Scientist: The target is subunit Rpo6 of a TACK-group DNA-directed RNA polymerase: MSKGNTSSSKFQVKIGPPWLTRFEKARILGIRALQISFGAPVLIPVEESENIDAIKIAERELEMGVLPIVIVRWTPEGRVQDIPLKFLKLSPP

The starting nanobody, numbered sequentially, is: QVQLQESGGGLVQAGGSLRLSCAASGRTSSINFMGWFRQAPGKEREFVAAINWIGGITYDADSVKGRFAISRDNAKNTVYLQMNSLKPEDTAVYYCAATVVRTVGGRDYITDYWGQGTQVTVSS

Predicted starting complex, target first:
């Protein structure tokens, strides 16, 4: 039994809020919708629906947490943090 | 890699207008989006408005919708924020941001670059 043997894998958001900002969200949705429009595979199960557009699909993918996106935040003082999207709440408290 | 210079801030009475400018230099061809954030004393930085660099699609925060308008001048690598109907609550340091997207190993790395900020003070 070793208490110190466990990897320290707990992720902490150190730059900016612990949620995805509206600016970041808008950028992600736009980029992903463009990828889908160019034929990228959709990353979620798609039920039969006659009128789902690329923006709506991107919104579902974001909500389901399947997007392979890393938010890179930095400060004027030179601090940088790569934050995988899965570690950010999708809306503020 | 990207340097941003804001200008146009100042003191204005409530109900008045200001126009902020942000000039980009450096590796400007890598920019995907430019936009504005603001930070009031004791508060965290919040989104104001952004524009897609190529397509011109704009995004606005609810708090400024209908009052602020973002635009750009491609020839000058510059974005503008037209601020109308200003309120004391709009008092803040306004920061320009540019967003770069880098795709590596199937992941999209999204980076913002920031200017030094320009003070906007709205008196009642």
């Amino acid at each position: 039994m070793s208490k110190g043997n466990t990897s320290s894998s707990k992720f902490q958001v150190k730059i900016g809020p612990p949620w995805l900002t509206r600016f970041e969200k808008a950028r992600i949705l736009g980029i992903r919708a463009l990828q889908i429009s160019f034929g990228a595979p959709v990353l979620i199960p798609v039920e039969e629906s006659e009128n789902i557009d690329a923006i709506k699909i991107a919104e579902r993918e974001l909500e389901m947490g399947v997007l392979p996106i890393v938010i890179v935040r930095w400060t004027p003082e030179g601090r940088v943090q790569d934050i995988p999207l899965k570690f950010l709440k999708l809306s503020p408290p | 890699q990207v340097q941003l210079q804001e200008s146009g801030g100042g003191l204005v009475q409530a109900g008045g207008s200001l126009r902020l400018s942000c000039a980009a230099s450096g590796r400007t061809s890598s920019i995907n989006f430019m936009g504005w954030f603001r930070q009031a004393p004791g508060k965290e930085r919040e989104f104001v408005a952004a524009i897609n660099w190529i397509g011109g699609i704009t995004y606005d925060a609810d708090s400024v919708k209908g009052r602020f308008a973002i635009s750009r001048d491609n020839a000058k690598n510059t974005v503008y924020l037209q601020m109308n109907s200003l309120k004391p609550e709009d008092t803040a340091v306004y920061y320009c941001a540019a967003t770069v997207v880098r795709t590596v190993g199937g992941r999209d790395y999204i980076t913002d670059y920031w200017g030094q900020g320009t003070q906007v003070t709205v008196s009642s």

Where do they meet?

Colleague: The nanobody's CDR3 pairs backbone to backbone with the target's strand around Val70 and Val72, beside a helix bearing Arg27, Ile31 and Gln35. All structures and binding outcomes here are computed, not measured. Each round modifies the best nanobody so far, the parent sequence.

Scientist: Take D108M with D112F. Asp108 hydrogen-bonds to the target's Gln35 and the backbone of Pro68 and Val70; Asp112 grazes Trp74. Does binding improve or worsen?

Colleague: It worsens greatly in the prediction. No reliable complex emerges, so contacts can't explain why.

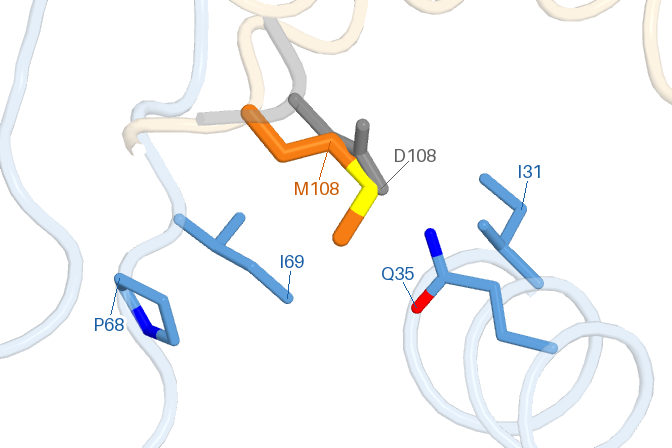
D108M near target Ile31, Gln35, Pro68 and Ile69, with the old side chain gray, the new orange and the target blue. Throughout, dashed lines are the polar contacts of just the one model drawn; the text follows the consensus of the predictions, so the two can differ.

Scientist: Is D108M with R107L expected to increase affinity? Arg107 rests on the target's Pro68 and Val70.

Colleague: Yes, an increase is expected, and both enter the parent sequence. Leu107 keeps those contacts. Met108 retains the backbone bonds and trades Gln35 for Ile31 and Ile69. Nonpolar side chains probably suit this greasy patch better than charges.

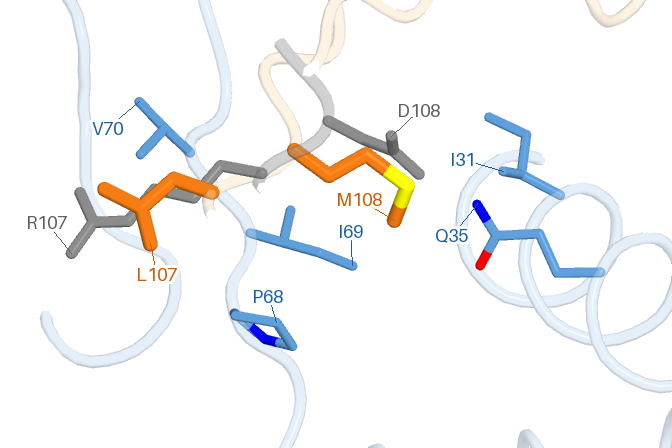
D108M and R107L with target Ile31, Gln35, Pro68, Ile69 and Val70.

Scientist: I only have budget for improvements. Does N52S with D112F qualify? Asn52, in CDR2, touches the target's Leu34; Asp112 now salt-bridges Arg27 and makes a backbone bond to Trp74.

Colleague: It doesn't; predicted binding plummets, with no dependable pose. Losing the salt bridge may contribute.

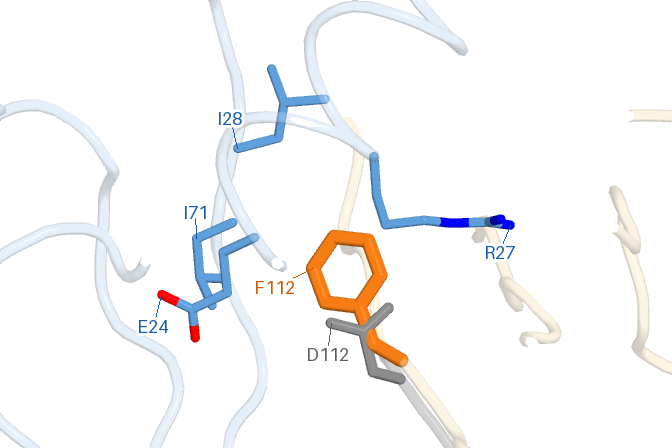
D112F among target Glu24, Arg27, Ile28 and Ile71.

Scientist: Do V101W and T111P strengthen the hold? Val101 meets the target's Ile31, and Thr111 its Val72.

Colleague: No, modelled binding gets much weaker and the placement is uncertain. Tryptophan may crowd the helix, while proline could distort the paired strand.

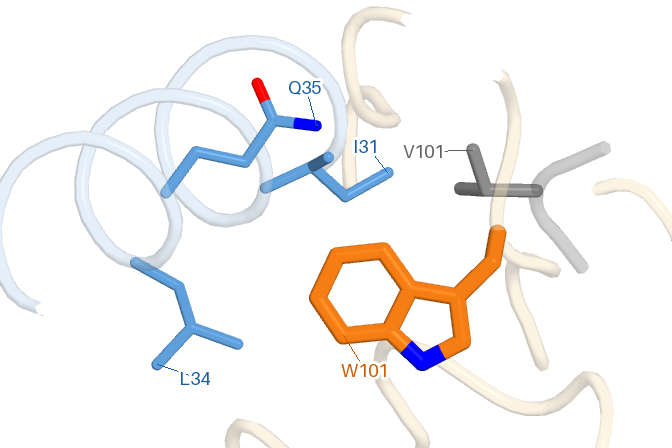
V101W overlaid on the parent's pose, near target Ile31, Leu34 and Gln35.

Scientist: Is D112S with Y113R better or worse? Asp112 pairs with the target's Arg27, and Tyr113 lies against Trp74.

Colleague: Far worse, by prediction, without a credible complex. A salt bridge and an aromatic contact are given up together, and either could matter.

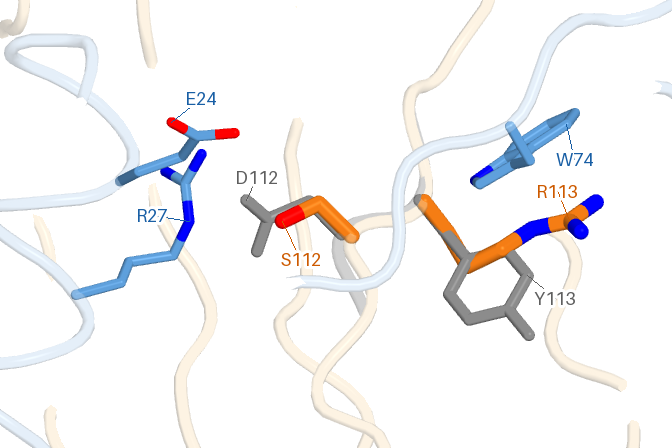
D112S and Y113R overlaid on the parent's pose, near target Glu24, Arg27 and Trp74.

Scientist: Should A97P with T111V raise affinity? Ala97 brushes the target's Arg27, and Thr111 sits on Val72.

Colleague: No, a decrease is expected. Pro97 presses against Arg27 and Val111 keeps Val72, but the binder's Tyr113 leaves Trp74. Perhaps the base of the loop is disturbed.

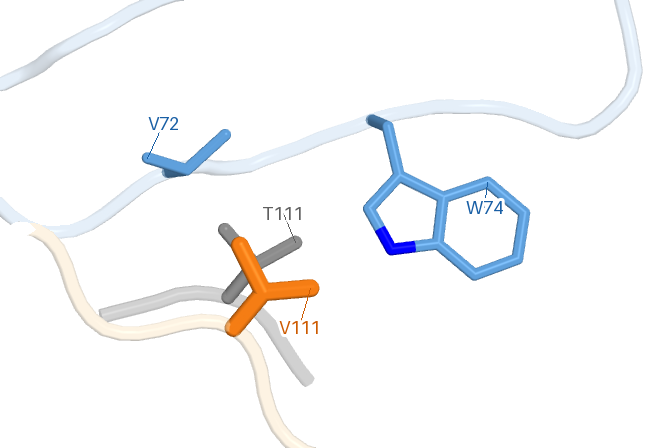
T111V beside target Val72 and Trp74.

Scientist: Does I54W with Y113F earn a place in my budget? Ile54 contacts the target's Phe38, and Tyr113 its Trp74.

Colleague: No, predicted binding is flat, so the parent sequence stays. Trp54 finds no lasting partner, though the binder's Ile57 reaches target Leu34. Phe113 still meets Trp74, suggesting the hydroxyl is dispensable in this pose.

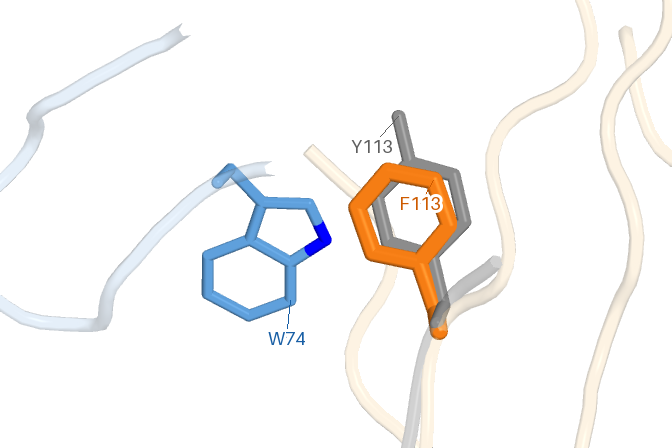
Y113F beside target Trp74.

Scientist: Do D112Q and Y113M, at those same contacts with target Arg27 and Trp74, tighten the grip?

Colleague: No, computed binding is far weaker, with no convincing pose. Flexible, neutral side chains may be poor replacements for a charge and a ring.

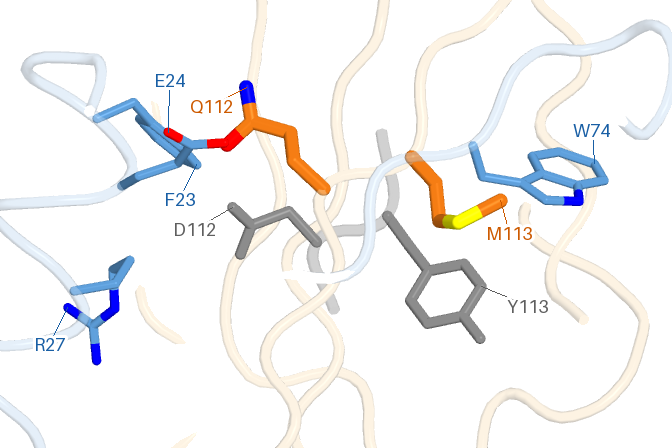
D112Q and Y113M near target Phe23, Glu24, Arg27 and Trp74.

Scientist: Do T99F and Y109H help or hurt? Thr99 hydrogen-bonds to the target's Arg27; Tyr109 covers Val70, Val72 and Asp82.

Colleague: They are predicted to hurt badly, leaving no trustworthy complex. Phenylalanine may be too bulky, or histidine too polar for the valines.

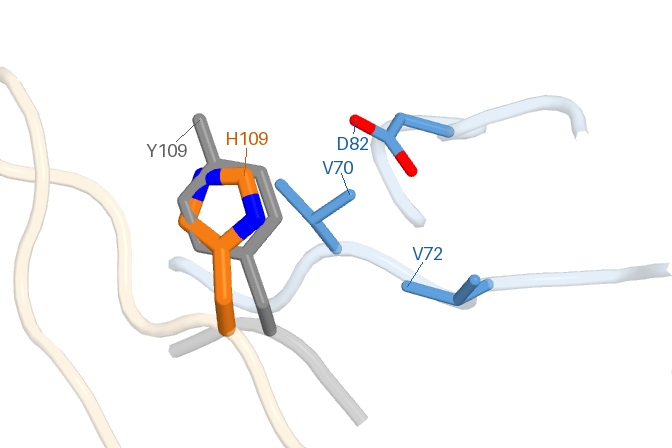
Y109H near target Val70, Val72 and Asp82.

Scientist: Is higher affinity expected from L107Y with D112Q? Leu107 lies on the target's Pro68 and Val70, and Asp112 holds Arg27.

Colleague: No, lower affinity is expected. Tyr107 adds Ile69, but Gln112 keeps only the backbone bond to Trp74. The binder's Phe37 also loses Arg27, and Thr99 its hydrogen bond there, so the salt bridge may organize its neighbors.

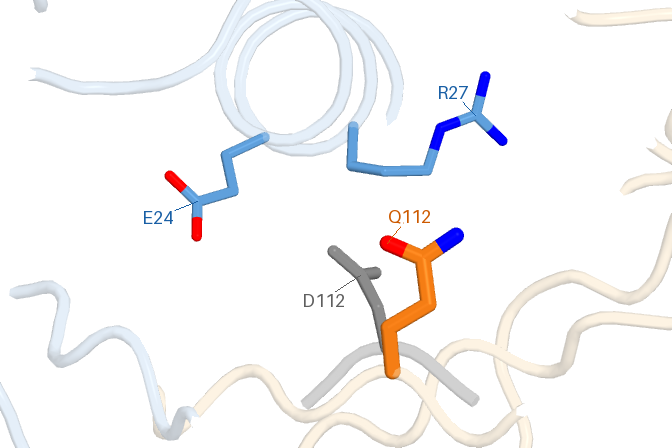
D112Q near target Glu24 and Arg27.

Scientist: Would I54V with T99N qualify for funding? Ile54 touches the target's Phe38, and Thr99 bonds to Arg27.

Colleague: It wouldn't; predicted binding goes down. Val54 slips off Phe38, and Asn99 touches Arg27 without the hydrogen bond. Either loss could be responsible.

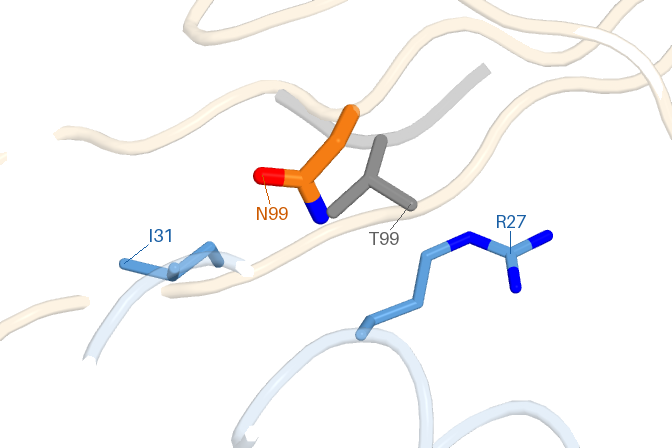
T99N near target Arg27 and Ile31.

Scientist: Do T111S and D112F strengthen binding? Thr111 rests on the target's Val72, and Asp112 has its bridge to Arg27.

Colleague: Yes, modelled binding is much stronger, and this becomes the parent sequence. The pose shifts. Ser111 keeps Val72, while Phe112 nestles among Phe23, Glu24, Arg27 and Ile71, with backbone bonds to Val72 and Trp74. The binder's Phe33 gains Phe23 and Arg27, and its Gln1 reaches Trp74, although Phe37's contact and Thr99's hydrogen bond with Arg27 disappear.

Burying a ring apparently outweighs the salt bridge. Since D112F fared poorly twice alongside Thr111, the smaller serine may let the strand adjust, though other substitutions differed too.

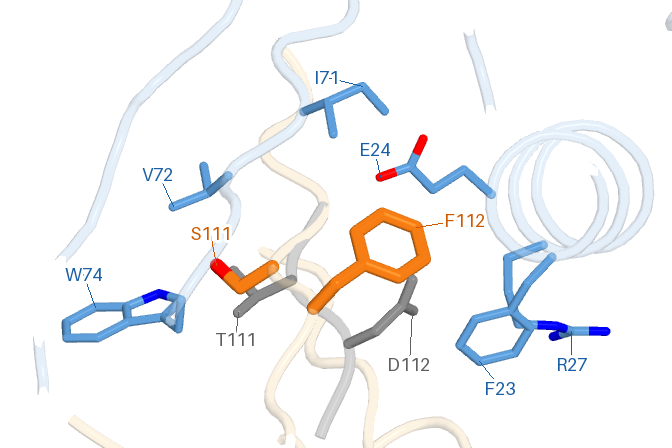
T111S and D112F with target Phe23, Glu24, Arg27, Ile71, Val72 and Trp74.

Scientist: Do F33Q and V101L improve or worsen things? Phe33, in CDR1, lies against the target's Phe23 and Arg27; Val101 touches Ile31.

Colleague: They worsen predicted binding sharply, and no clear pose remains. Glutamine removes an aromatic surface, and leucine may fit the helix poorly.

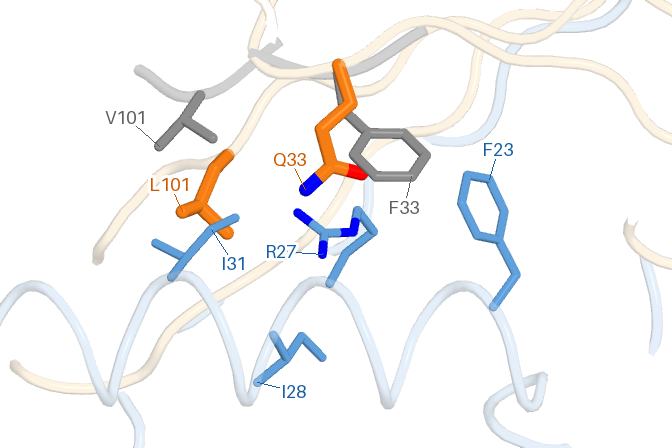
F33Q and V101L overlaid on the parent's pose, near target Phe23, Arg27, Ile28 and Ile31.

Scientist: Should F112N with Y113H increase affinity? Phe112 sits between the target's helix and strand; Tyr113 now both touches and hydrogen-bonds Trp74.

Colleague: No, a large decrease is expected, with no reliable placement. Smaller, more polar residues probably leave that surface poorly covered.

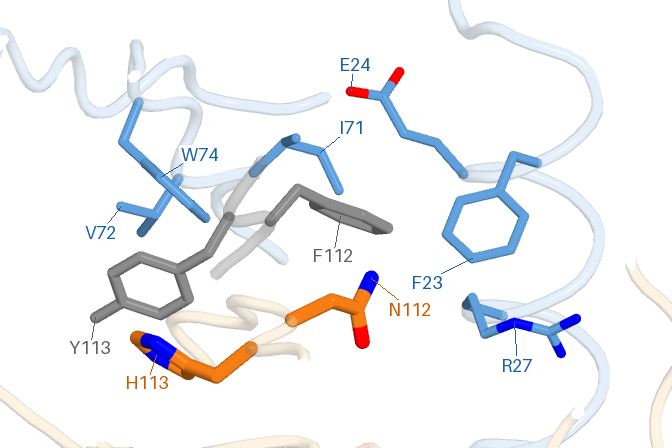
F112N and Y113H with target Phe23, Glu24, Arg27, Ile71, Val72 and Trp74.

Scientist: Is L107M with S111T worth my budget? Leu107 contacts the target's Pro68 and Val70, and Ser111 its Val72.

Colleague: No, computed binding falls steeply. Both keep their partners and Met107 adds Ile69. However, the binder's Phe112 loses its backbone bond to Trp74, Thr99 loses Phe23, and Ile110 loses Ile28. That fits serine helping Phe112 settle, although methionine could share the blame.

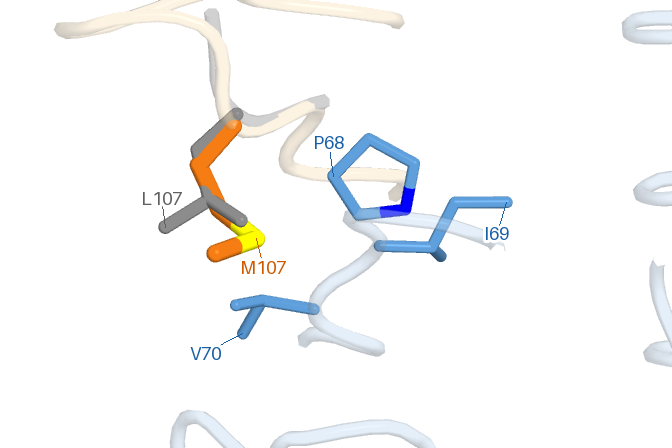
L107M beside target Pro68, Ile69 and Val70.

Scientist: Do L107D and Y109L firm up the hold? Leu107 covers the target's Pro68 and Val70; Tyr109 covers Val70 and Val72.

Colleague: No, the predicted hold is far weaker and the pose unresolved. Aspartate brings charge to a nonpolar patch, and leucine probably covers less than tyrosine.

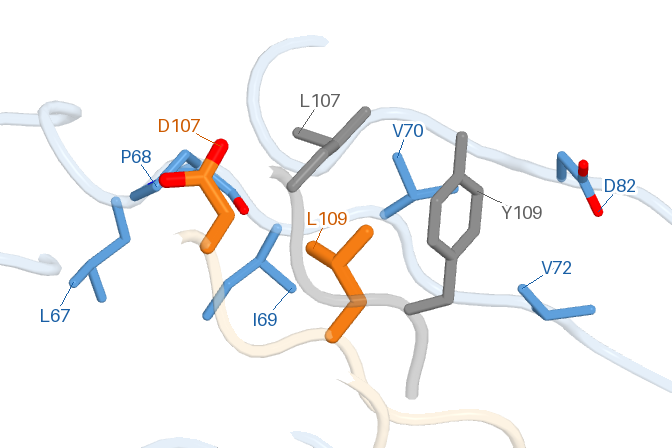
L107D and Y109L overlaid on the parent's pose, near target Leu67, Pro68, Ile69, Val70, Val72 and Asp82.

Scientist: Do I57S and T99V improve or worsen binding? Ile57 has no consistent partner, and Thr99 touches the target's Phe23 and Arg27.

Colleague: They improve it in the prediction, and both join the parent sequence. Ser57 makes no lasting contact, and Val99 keeps the same partners. With threonine's hydrogen bond already gone, a similarly sized nonpolar residue plausibly fits better, but neither substitution is isolated.

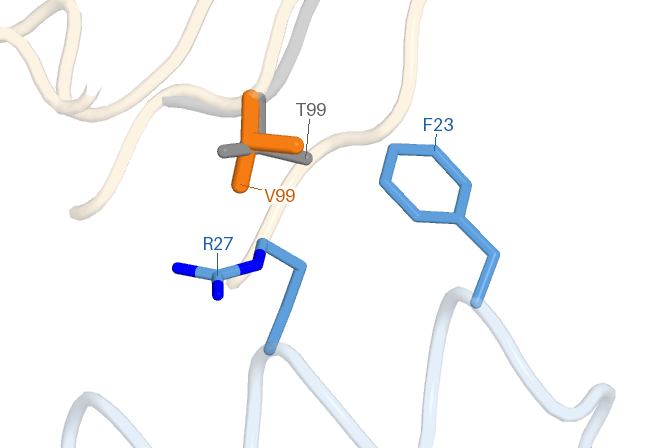
T99V beside target Phe23 and Arg27.

Scientist: Are V99I and Y113R expected to raise affinity? Val99 meets the target's Phe23 and Arg27, and Tyr113 bonds to Trp74.

Colleague: No, a large drop is expected. Ile99 keeps its partners; Arg113 touches Trp74 without the hydrogen bond. The binder's Asn32 gains a bond to Arg27, but Ala97, Val101 and Ile110 lose Phe23, Ile31 and Ile28 respectively. Isoleucine's extra bulk may push the helix away.

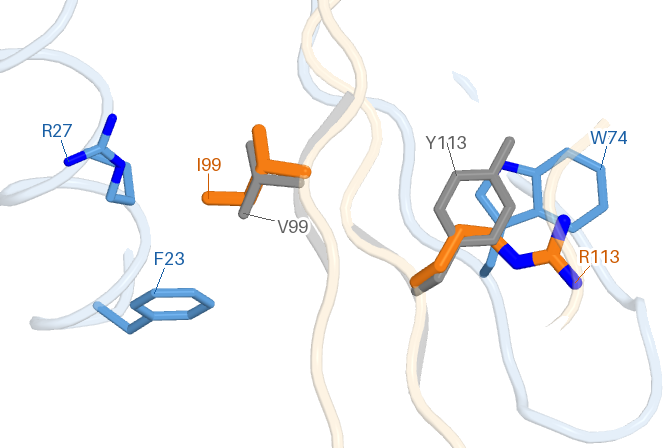
V99I and Y113R near target Phe23, Arg27 and Trp74.

Scientist: Does A97Y with F112G qualify as an improvement? Both Ala97 and Phe112 touch the target's Phe23, with Phe112 also reaching Glu24, Arg27 and Ile71.

Colleague: It doesn't; predicted binding drops heavily, without a believable complex. Glycine would empty the pocket, and tyrosine may crowd Phe23.

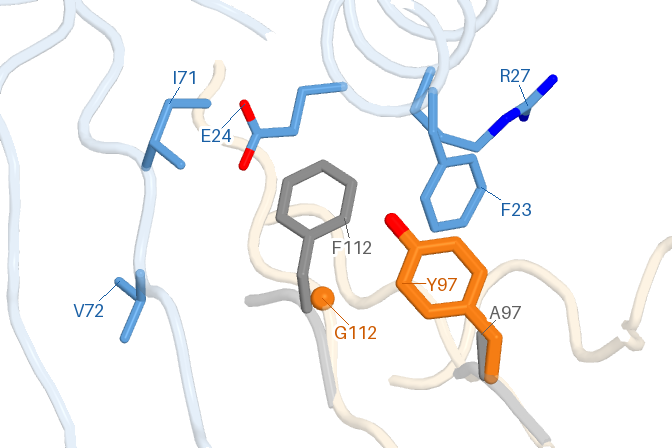
A97Y and F112G overlaid on the parent's pose, near target Phe23, Glu24, Arg27, Ile71 and Val72.

Scientist: Which design comes out best?

Colleague: The one carrying I57S, T99V, R107L, D108M, T111S and D112F. It has a confidently modelled interface and is predicted to bind far better than the start: QVQLQESGGGLVQAGGSLRLSCAASGRTSSINFMGWFRQAPGKEREFVAAINWIGGSTYDADSVKGRFAISRDNAKNTVYLQMNSLKPEDTAVYYCAAVVVRTVGGLMYISFYWGQGTQVTVSS

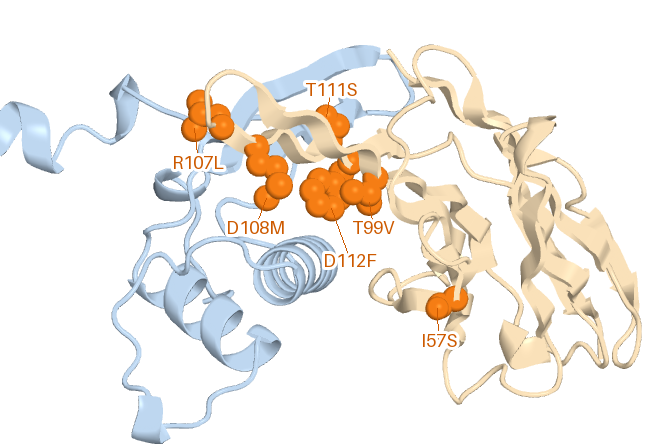
The final complex, with the target pale blue, the binder pale orange and substituted side chains as orange spheres.

Scientist: So what does this target want?

Colleague: The predictions favor a CDR3 whose positions 108, 110 and 112 pair backbones with the target from Pro68 to Trp74. Their side chains are best nonpolar: Met108 and Ile110 against target Ile31 and Ile69, and Phe112 between Phe23 and Ile71, accompanied by a small Ser111. The binder's Leu107 and Tyr109 cover the target strand, an aromatic residue at 113 meets Trp74, and Phe33 with compact Ala97, Val99 and Val101 fits against the helix.

The predictions disfavor charge at 107, extra bulk at 97, 99 or 101, proline within the paired strand, and losing the rings at 33, 109, 112 or 113. Because substitutions come in pairs, each single-position preference remains an inference.